Changes to a nanobody against a bacterial NADAR family protein

Target, a bacterial NADAR family protein or one domain of it: MQEVYYFQAQKFVGTPHADQIRQVKTPKDAARMGRERSRPLRPDWEQVKDDIMRKAVLRKFETHADIREELLSTGDELIVENAPGDYYWGCGADGSGKNMLGQILVEVREIVRLSNQQ

Starting nanobody, numbered sequentially rather than by an antibody scheme: EVQLVESGGGLVQAGGSLRLSCAASGRINNIAYIGWFRQAPGKERTFVARISRRIGRTYYADSVKGRFTISRDNAKNTVYLQMNSLKPEDTAIYYCAADDITSLFDEYYYWGQGTQVTVSS

Predicted structure:
Amino acid sequence: MQEVYYFQAQKFVGTPHADQIRQVKTPKDAARMGRERSRPLRPDWEQVKDDIMRKAVLRKFETHADIREELLSTGDELIVENAPGDYYWGCGADGSGKNMLGQILVEVREIVRLSNQQ
Amino acid sequence: EVQLVESGGGLVQAGGSLRLSCAASGRINNIAYIGWFRQAPGKERTFVARISRRIGRTYYADSVKGRFTISRDNAKNTVYLQMNSLKPEDTAIYYCAADDITSLFDEYYYWGQGTQVTVSS
């Protein structure tokens, strides 16, 4: 299962919507369904969302060696998600967003770098 | 958002050459790979070649190895596909595609509109 199915379904765990997200044919449809505002999020979403994103991102880079190499090639650079409409995961239109996805990518980069050392 | 625009398609006789271009614009900082896929009429889209944006490592489908060369010009944010020794079997719509380190998709997310390549005998 692609990581987008996991991330979006976790928003609605314990409901039929989570099951519907896991069953759609395309990752783009899963992402669309996860952004629907008519459905209530799990009550603890704001408390767990960073950990759930971190797990999804780590799985992506543990699974795919070629894009893992690209992540490592960023060295020690800051990674920024330049999403104009997203002030939590990205930096937003004016750069004031929290860039939590970028921060998670930097954390995962270090985890992956250490795993490659032996 | 990332936009990909292909150019360079056309009609060519077997044995000829074409060079395709894919210009990337928008938020390209996080792009890891830019590559080419092709789709012949009535067939599934298949991988042709890709190049990593930061490292420059290249990958080719077996059917084009030795005939096609992918390259990049990072100053212009453009990827090229030099197609030599073209065969009628290379006839297809060629799509540029890109993969991004910030995406949760494990497939290419961004796609161009495609450019037609037709190889006549």

All structures and all shifts in binding described here came from computation, and none was measured.

The first mutant combined N30V, S52N and R54Y and was predicted to destabilize the complex greatly. No reliable binding pose emerged. In the starting nanobody, Asn30 in CDR1 hydrogen-bonded to the backbone of target Val80, while in CDR2 Ser52 hydrogen-bonded to target Glu70 and Arg54 formed a salt bridge with target Glu77. Valine has no side-chain hydrogen-bonding group and tyrosine has no charge, so lost polar contacts may have contributed. The starting nanobody remained the parent sequence.

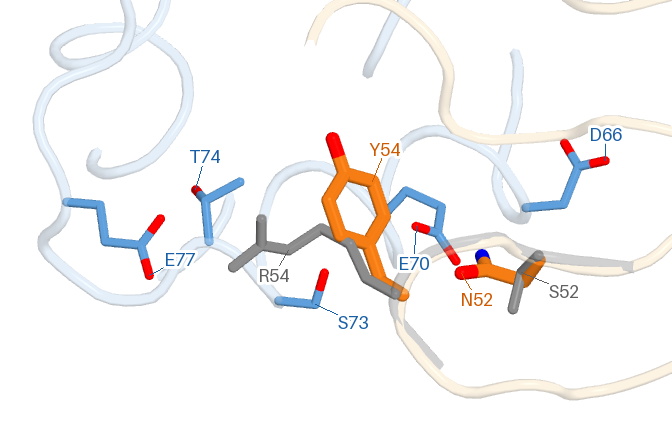
R54Y and S52N laid onto the parent pose near target Glu70, Thr74 and Glu77, with old side chains gray, new ones orange and target residues blue. Here and below, any dashes link polar atoms that lie close in one sampled model; a bond that most other predictions lack is treated as absent in the text.

I101L, in CDR3, was predicted to stabilize the complex. Ile101 had rested against target Ile79. The leucine instead packed against target Phe61, Glu70 and Leu71, and its backbone hydrogen-bonded to target Lys60. Binder Leu104 also gained a backbone-to-backbone hydrogen bond with target Val4. The two side chains are isomers, so the gain probably came from shape, with leucine's more distant branch fitting better among the helical residues. This mutant became the parent sequence.

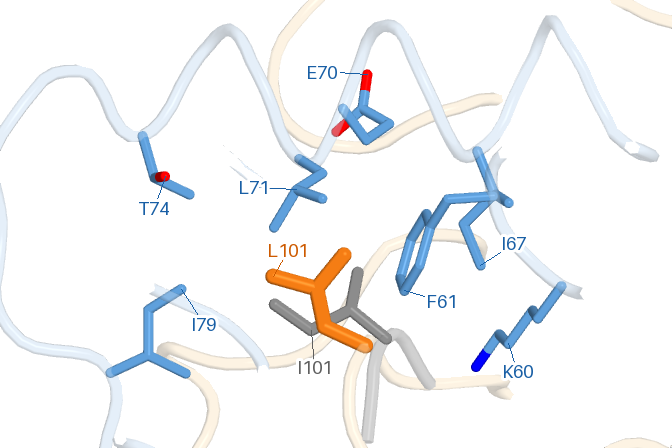
I101L with target Lys60, Phe61, Glu70, Leu71 and Ile79.

With I55Y and L104I, the nanobody was predicted to bind far more weakly, and its placement was uncertain. Ile55 in CDR2 had lain against target Glu69, Glu70 and Ser73, and Leu104 in CDR3 against target Glu3, Val4, Phe7 and Met53. Tyrosine may have been too bulky for the first site, or isoleucine's branch near the backbone may have fitted the second poorly. Neither change was kept.

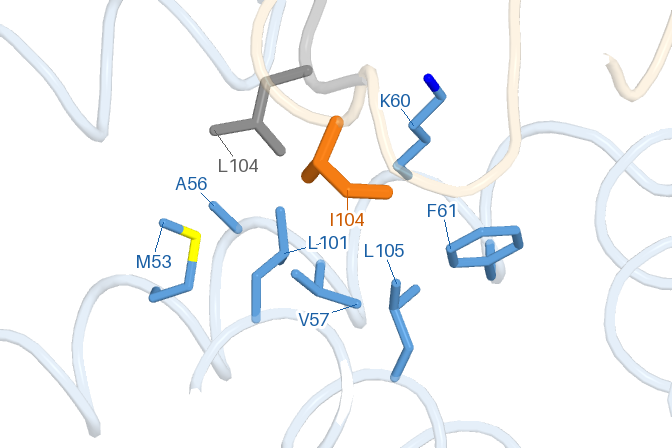
L104I with target Met53, Ala56, Val57 and Lys60.

S52A, R53S and L101T together were expected to hurt badly, and they yielded no dependable pose. Binder Arg53 had only grazed target Glu70, but alanine removed the hydroxyl with which Ser52 bonded to that glutamate. Threonine put a shorter, polar side chain where leucine had met target Phe61 and Leu71, a plausible cost that could not be separated from the others. The parent sequence stayed.

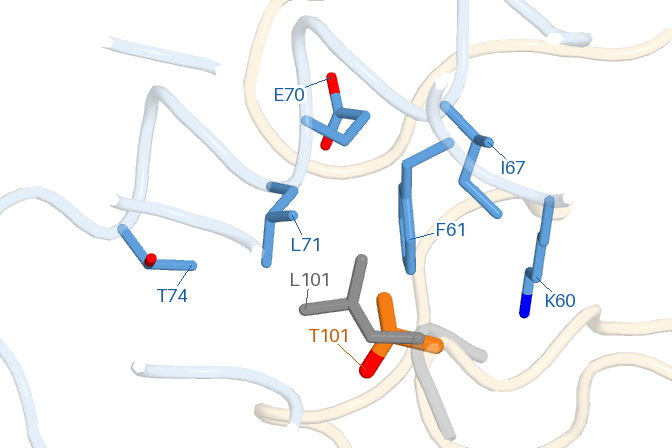
L101T laid onto the parent pose near target Phe61, Glu70 and Leu71.

A large destabilization was predicted for the mutant carrying I55N, S103Y and D106Y, which was dropped. The new contacts could not be established. Asparagine took away the nonpolar surface of Ile55, and two aromatic rings entered CDR3, where Ser103 had bonded through its backbone to target Lys60 and Asp106 had just brushed target Met1. A ring at binder position 103 may have crowded the loop away from the lysine.

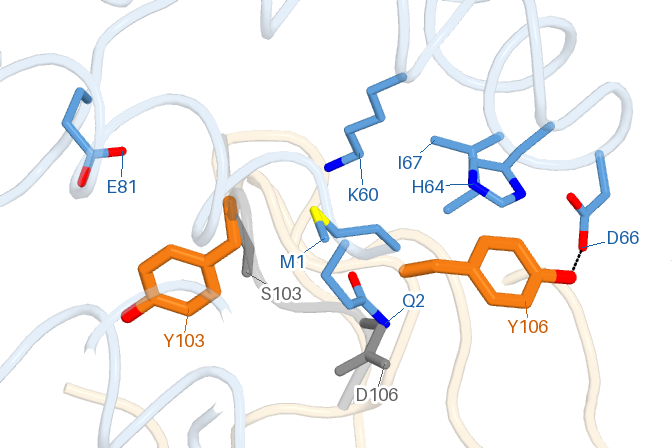
D106Y and S103Y with target Met1, Gln2, Lys60 and His64.

The CDR3 pair S103W and F105I was predicted to bind much more weakly, without a trustworthy pose. Tryptophan again put a large ring in place of the small serine beside target Lys60, and isoleucine replaced a phenylalanine that had covered target Val4, Pro27 and Ala31. Crowding at binder position 103 would fit both this mutant and the previous one, although neither isolated it. The pair was discarded.

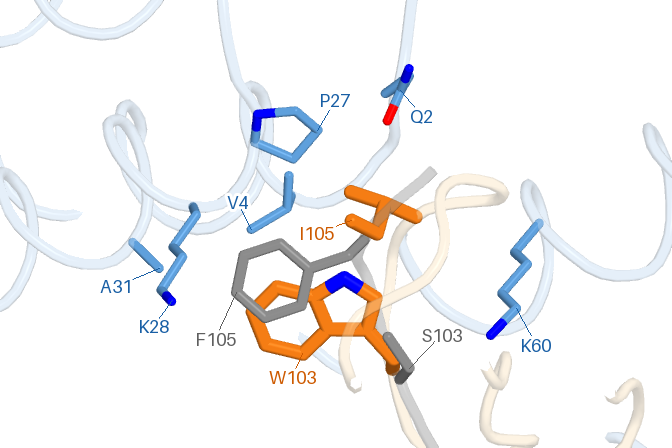
S103W and F105I with target Val4, Pro27, Ala31 and Lys60.

Combining R53G, R54Y and D106N was expected to hurt severely, and the nanobody could not be placed with confidence. Binder Arg53 and Asp106 had made only marginal contacts. Arg54, however, had a backbone hydrogen bond to target Glu70, lay along Glu70, Ser73 and Thr74, and paired with Glu77. Losing two arginines next to this acidic surface may have reduced the attraction. The parent sequence was retained.

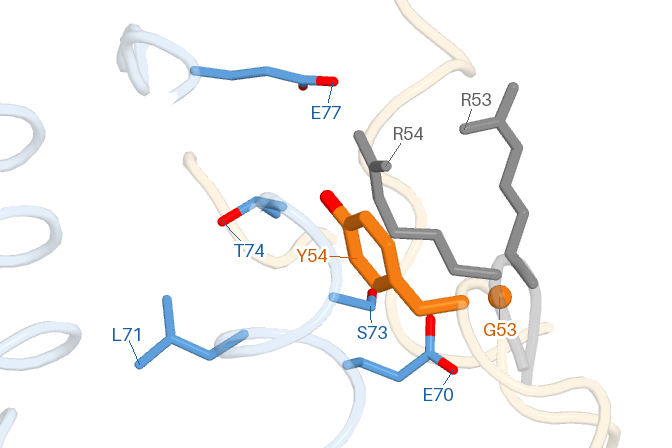
R54Y and R53G laid onto the parent pose near target Glu70, Ser73, Thr74 and Glu77.

L101E with E107Y was predicted to destabilize the complex strongly, leaving the binding mode unresolved. Binder Glu107 had no lasting contact with the target, which made the other change the likelier cause. A glutamate at binder position 101 would bring a negative charge against the nonpolar Phe61 and Leu71 of the target and close to its Glu70. Neither change went forward.

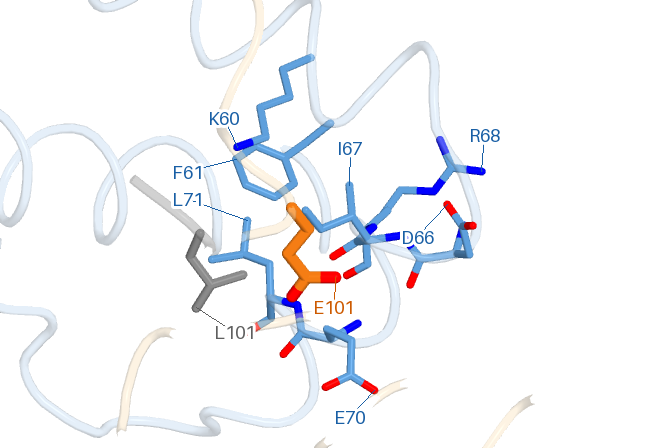
L101E laid onto the parent pose near target Phe61, Glu70 and Leu71.

For R54P, D99E and L104A, the prediction was far weaker binding, with no credible pose. Proline removed both the charge and the backbone NH of Arg54, which had engaged target Glu77 and Glu70. Alanine was probably too short to fill the space Leu104 had occupied among target Val4, Phe7 and Met53. Binder Asp99 had scarcely reached target Ile67. This mutant was set aside.

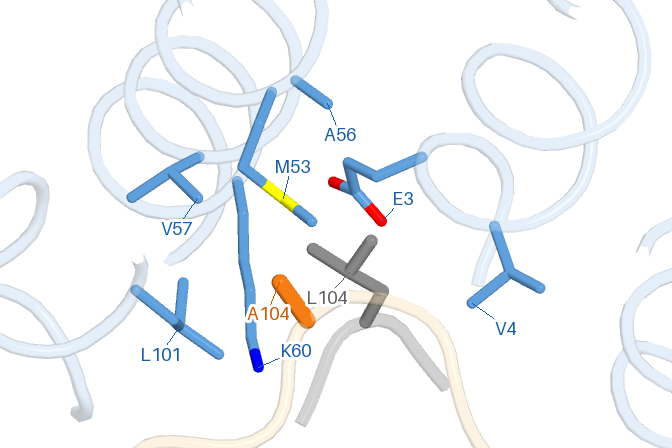
L104A with target Glu3, Val4, Met53 and Ala56.

N30L and L104H were together expected to hurt greatly, and the modelled arrangement was again unreliable. Leucine could not repeat the side-chain hydrogen bond from binder Asn30 to the backbone of target Val80. Histidine brought a polar ring to the largely hydrophobic site of binder Leu104. Either could account for the loss, and the parent sequence stood.

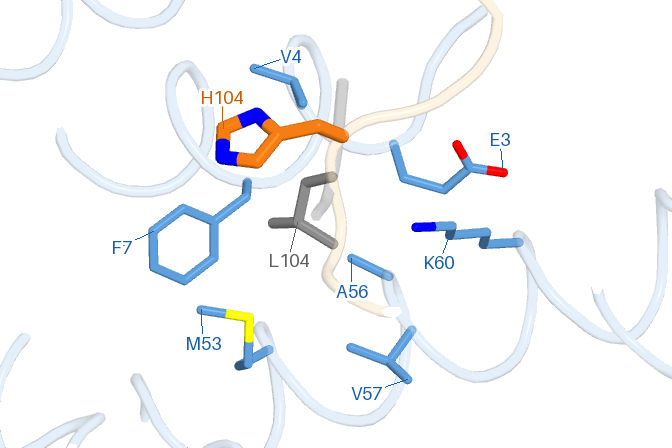
L104H with target Val4, Phe7, Met53 and Val57.

The mutant with A32H, Y33I and F105L was predicted to bind more weakly, though its pose was too uncertain to interpret. In CDR1, Ala32 had sat against target Ile67 and Glu70, perhaps leaving little room for histidine. Tyr33 had hydrogen-bonded to target Asp66 and packed against Asp66 and Ile67, and Phe105 had covered the patch around target Pro27. The three effects could not be told apart, and none of the changes was kept.

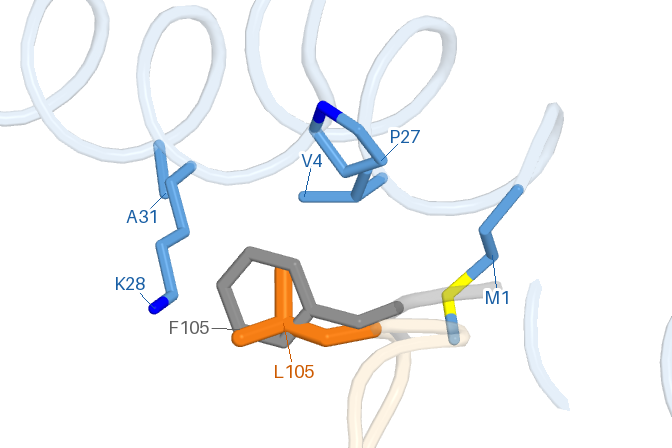
F105L with target Val4, Pro27, Lys28 and Ala31.

D100E alone was predicted to destabilize the complex. Asp100 in CDR3 had made a backbone hydrogen bond to target Lys60. The longer glutamate lost this bond and brought its charge near target Glu81. Binder Ala32 also lost contact with target Ile67, and Leu104 lost both its backbone bond to target Val4 and its contact with Phe7. One extra methylene thus appeared to cause repulsion and unsettle the neighbouring contacts, so the aspartate stayed.

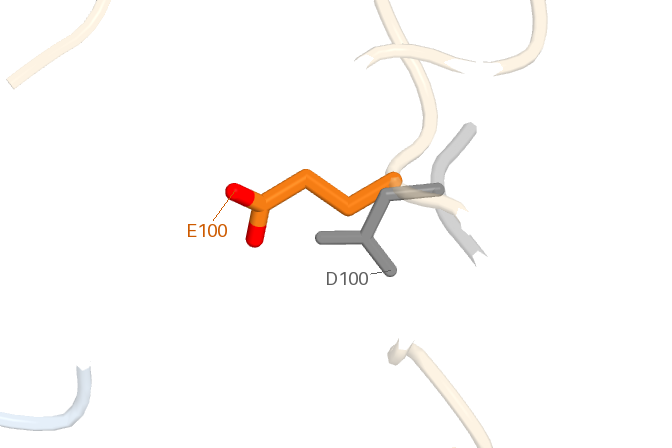
D100E, with no target residue close enough to be drawn.

A32H, T102R and D106V in combination were expected to hurt considerably, and no convincing pose was found. Binder Thr102 had hydrogen-bonded to target Glu81 and nestled against target Leu101 and Leu105. Arginine may have been too long for that spot, and histidine again replaced the closely packed Ala32. Asp106 had little contact to lose. The parent sequence was unchanged.

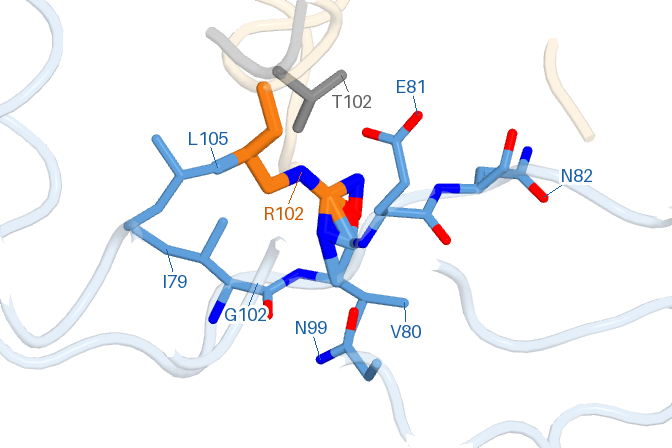
T102R with target Ile79, Glu81, Asn82 and Leu105.

R27H with F105L was predicted to leave binding about the same. In CDR1, His27 kept the arginine's contact with target Asn82 and added a hydrogen bond to it. The leucine at binder position 105 still met target Val4 and Pro27 but no longer reached Ala31. Both positions seemed tolerant, although a gain and a loss could have cancelled. The changes were not carried forward.

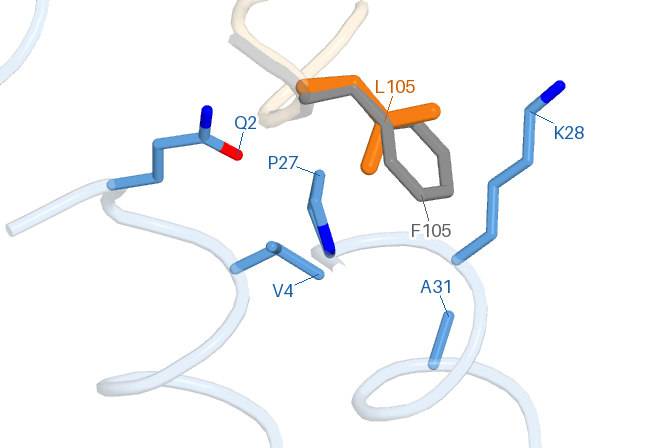
F105L with target Val4, Pro27 and Ala31.

The mutant carrying Y33F and Y109S was predicted to bind more tightly. Phe33 still packed against target Asp66 and Ile67 but lacked the tyrosine's hydrogen bonds to Asp66. Binder position 109, in CDR3, had no persistent target contact before or after. The contacts did not explain the gain, but they suggested that the Tyr33 hydroxyl was dispensable. Both changes entered the parent sequence.

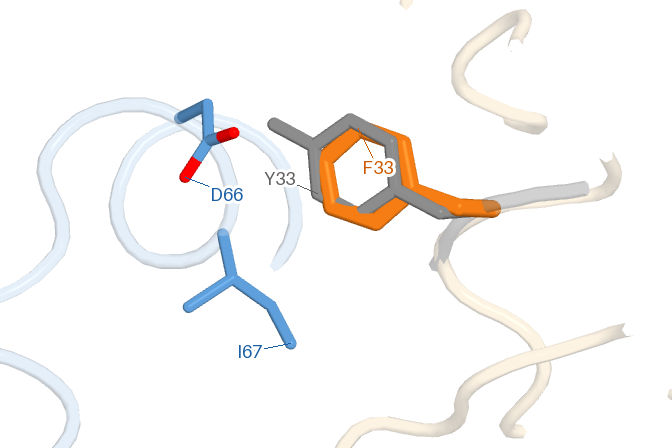
Y33F with target Asp66 and Ile67.

S52G, I55T and F105M were jointly predicted to stabilize the complex. Gly52 gave up the serine's hydrogen bond to target Glu70, while Thr55 added one to the same residue, kept its backbone bond there and lost contact with Ser73. Met105 touched target Val4, Pro27 and Lys28, as the phenylalanine had in this parent. Binder Phe33 and the Arg53 backbone gained contacts with Glu70, and Arg57 packed against target Glu69. Smaller side chains may have let CDR2 settle closer to the helix, though no change could be credited alone. This mutant became the parent sequence.

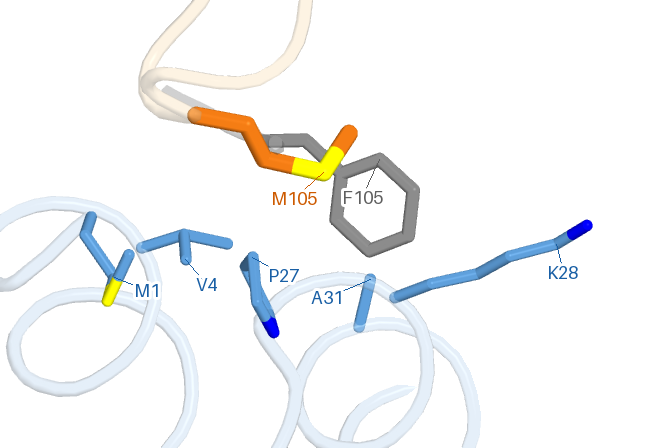
F105M with target Val4, Pro27 and Lys28.

Making R50H, Y59D and T102R was predicted to weaken binding sharply. In CDR2, His50 lost the arginine's salt bridge to target Asp66, and Asp59 lost the tyrosine's packing against it. Arg102 formed a salt bridge with target Glu81 but no longer touched target Leu105. The bond from binder Arg53 to target Glu70 and the contact of Leu104 with target Met53 also disappeared. The new ion pair apparently could not offset these losses, and the mutant was dropped.

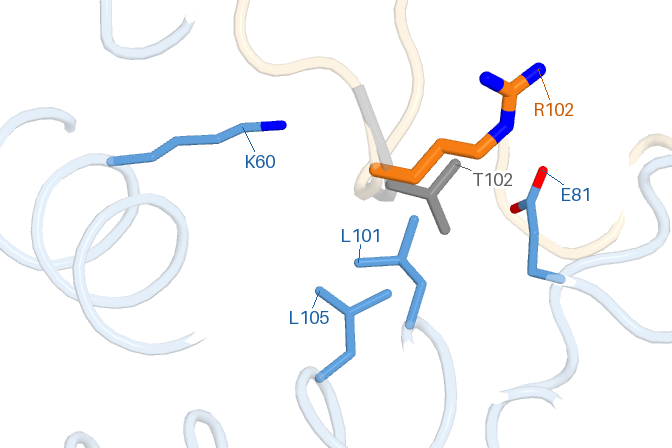
T102R with target Lys60, Glu81, Leu101 and Leu105.

R53W was expected to make little difference. Tryptophan preserved the backbone hydrogen bond to target Glu70, although binder Arg57 no longer packed against target Glu69. Position 53 seemed to contribute through its main chain, with little need for a positive charge. The parent sequence kept its arginine.

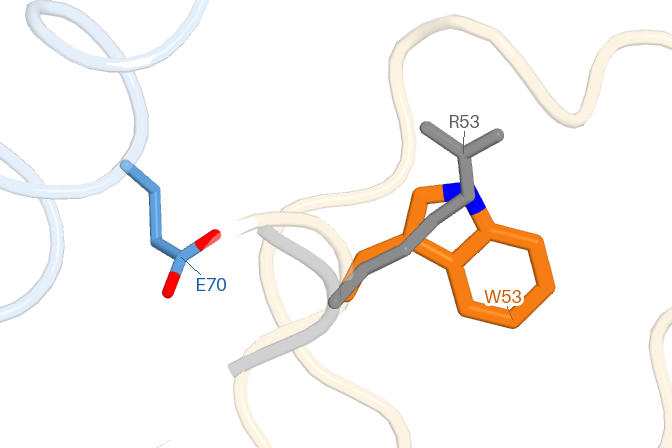
R53W with target Glu70.

Two CDR1 changes, R27Y and F33L, were together expected to help. Tyr27 lay against target Asn82 as the arginine had. Leu33 kept contact with target Asp66 but not with Ile67 or Glu70. Binder Arg57 lost its packing against target Glu69, and binder Leu101 its contact with Glu70. These losses offered no explanation for the improvement. Both changes were kept.

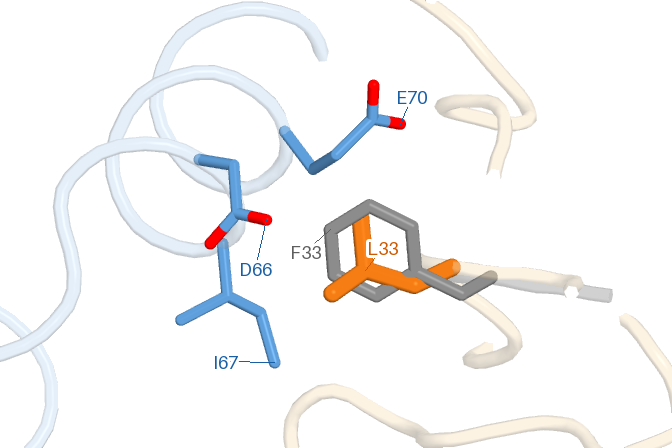
F33L with target Asp66, Ile67 and Glu70.

That mutant was the best overall, differing from the start by R27Y, Y33L, S52G, I55T, I101L, F105M and Y109S. It was predicted to bind far more tightly than the starting nanobody, with moderate confidence in the modelled interface.

Final sequence: EVQLVESGGGLVQAGGSLRLSCAASGYINNIALIGWFRQAPGKERTFVARIGRRTGRTYYADSVKGRFTISRDNAKNTVYLQMNSLKPEDTAIYYCAADDLTSLMDEYSYWGQGTQVTVSS

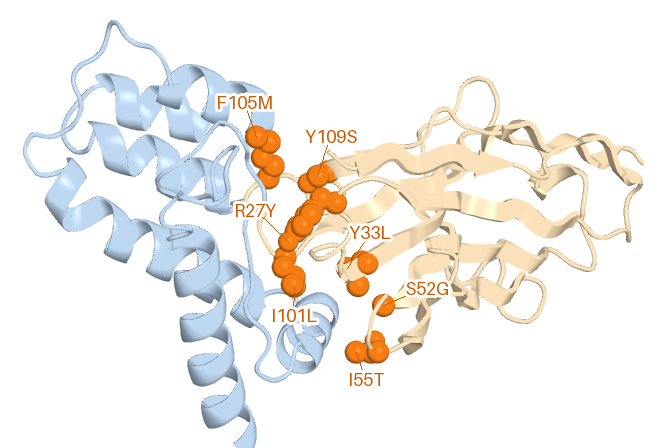
The whole final complex, with the target pale blue, the binder pale orange and the side chains that differ from the start as orange spheres.

Overall, the predictions favored a CDR3 with two leucine anchors, binder Leu101 against target Phe61 and Leu71, and binder Leu104 against target Val4, Phe7 and Met53. Around them, short polar residues were preferred, with Asp100 and Ser103 bonding through their backbones to target Lys60 and Thr102 bonding to target Glu81. Along the target's acidic helix, the favored design had Arg50 and Tyr59 at target Asp66, a small Ala32 at target Ile67, and Thr55 with the backbones of residues 53 and 54 at target Glu70. It also kept Asn30 for the backbone of target Val80. Binder positions 27 and 53 accepted varied side chains, and 33 and 105 accepted several hydrophobic ones.

The predictions argued most directly against lengthening binder Asp100 to glutamate. They also disfavored mutants with polar residues at 101, substitutes for Leu104, rings at 32 or 103, arginine at 102, or replacements of Asn30, Arg50 or Arg54. Those warnings were less certain, because each came from combined changes and most lacked a reliable pose.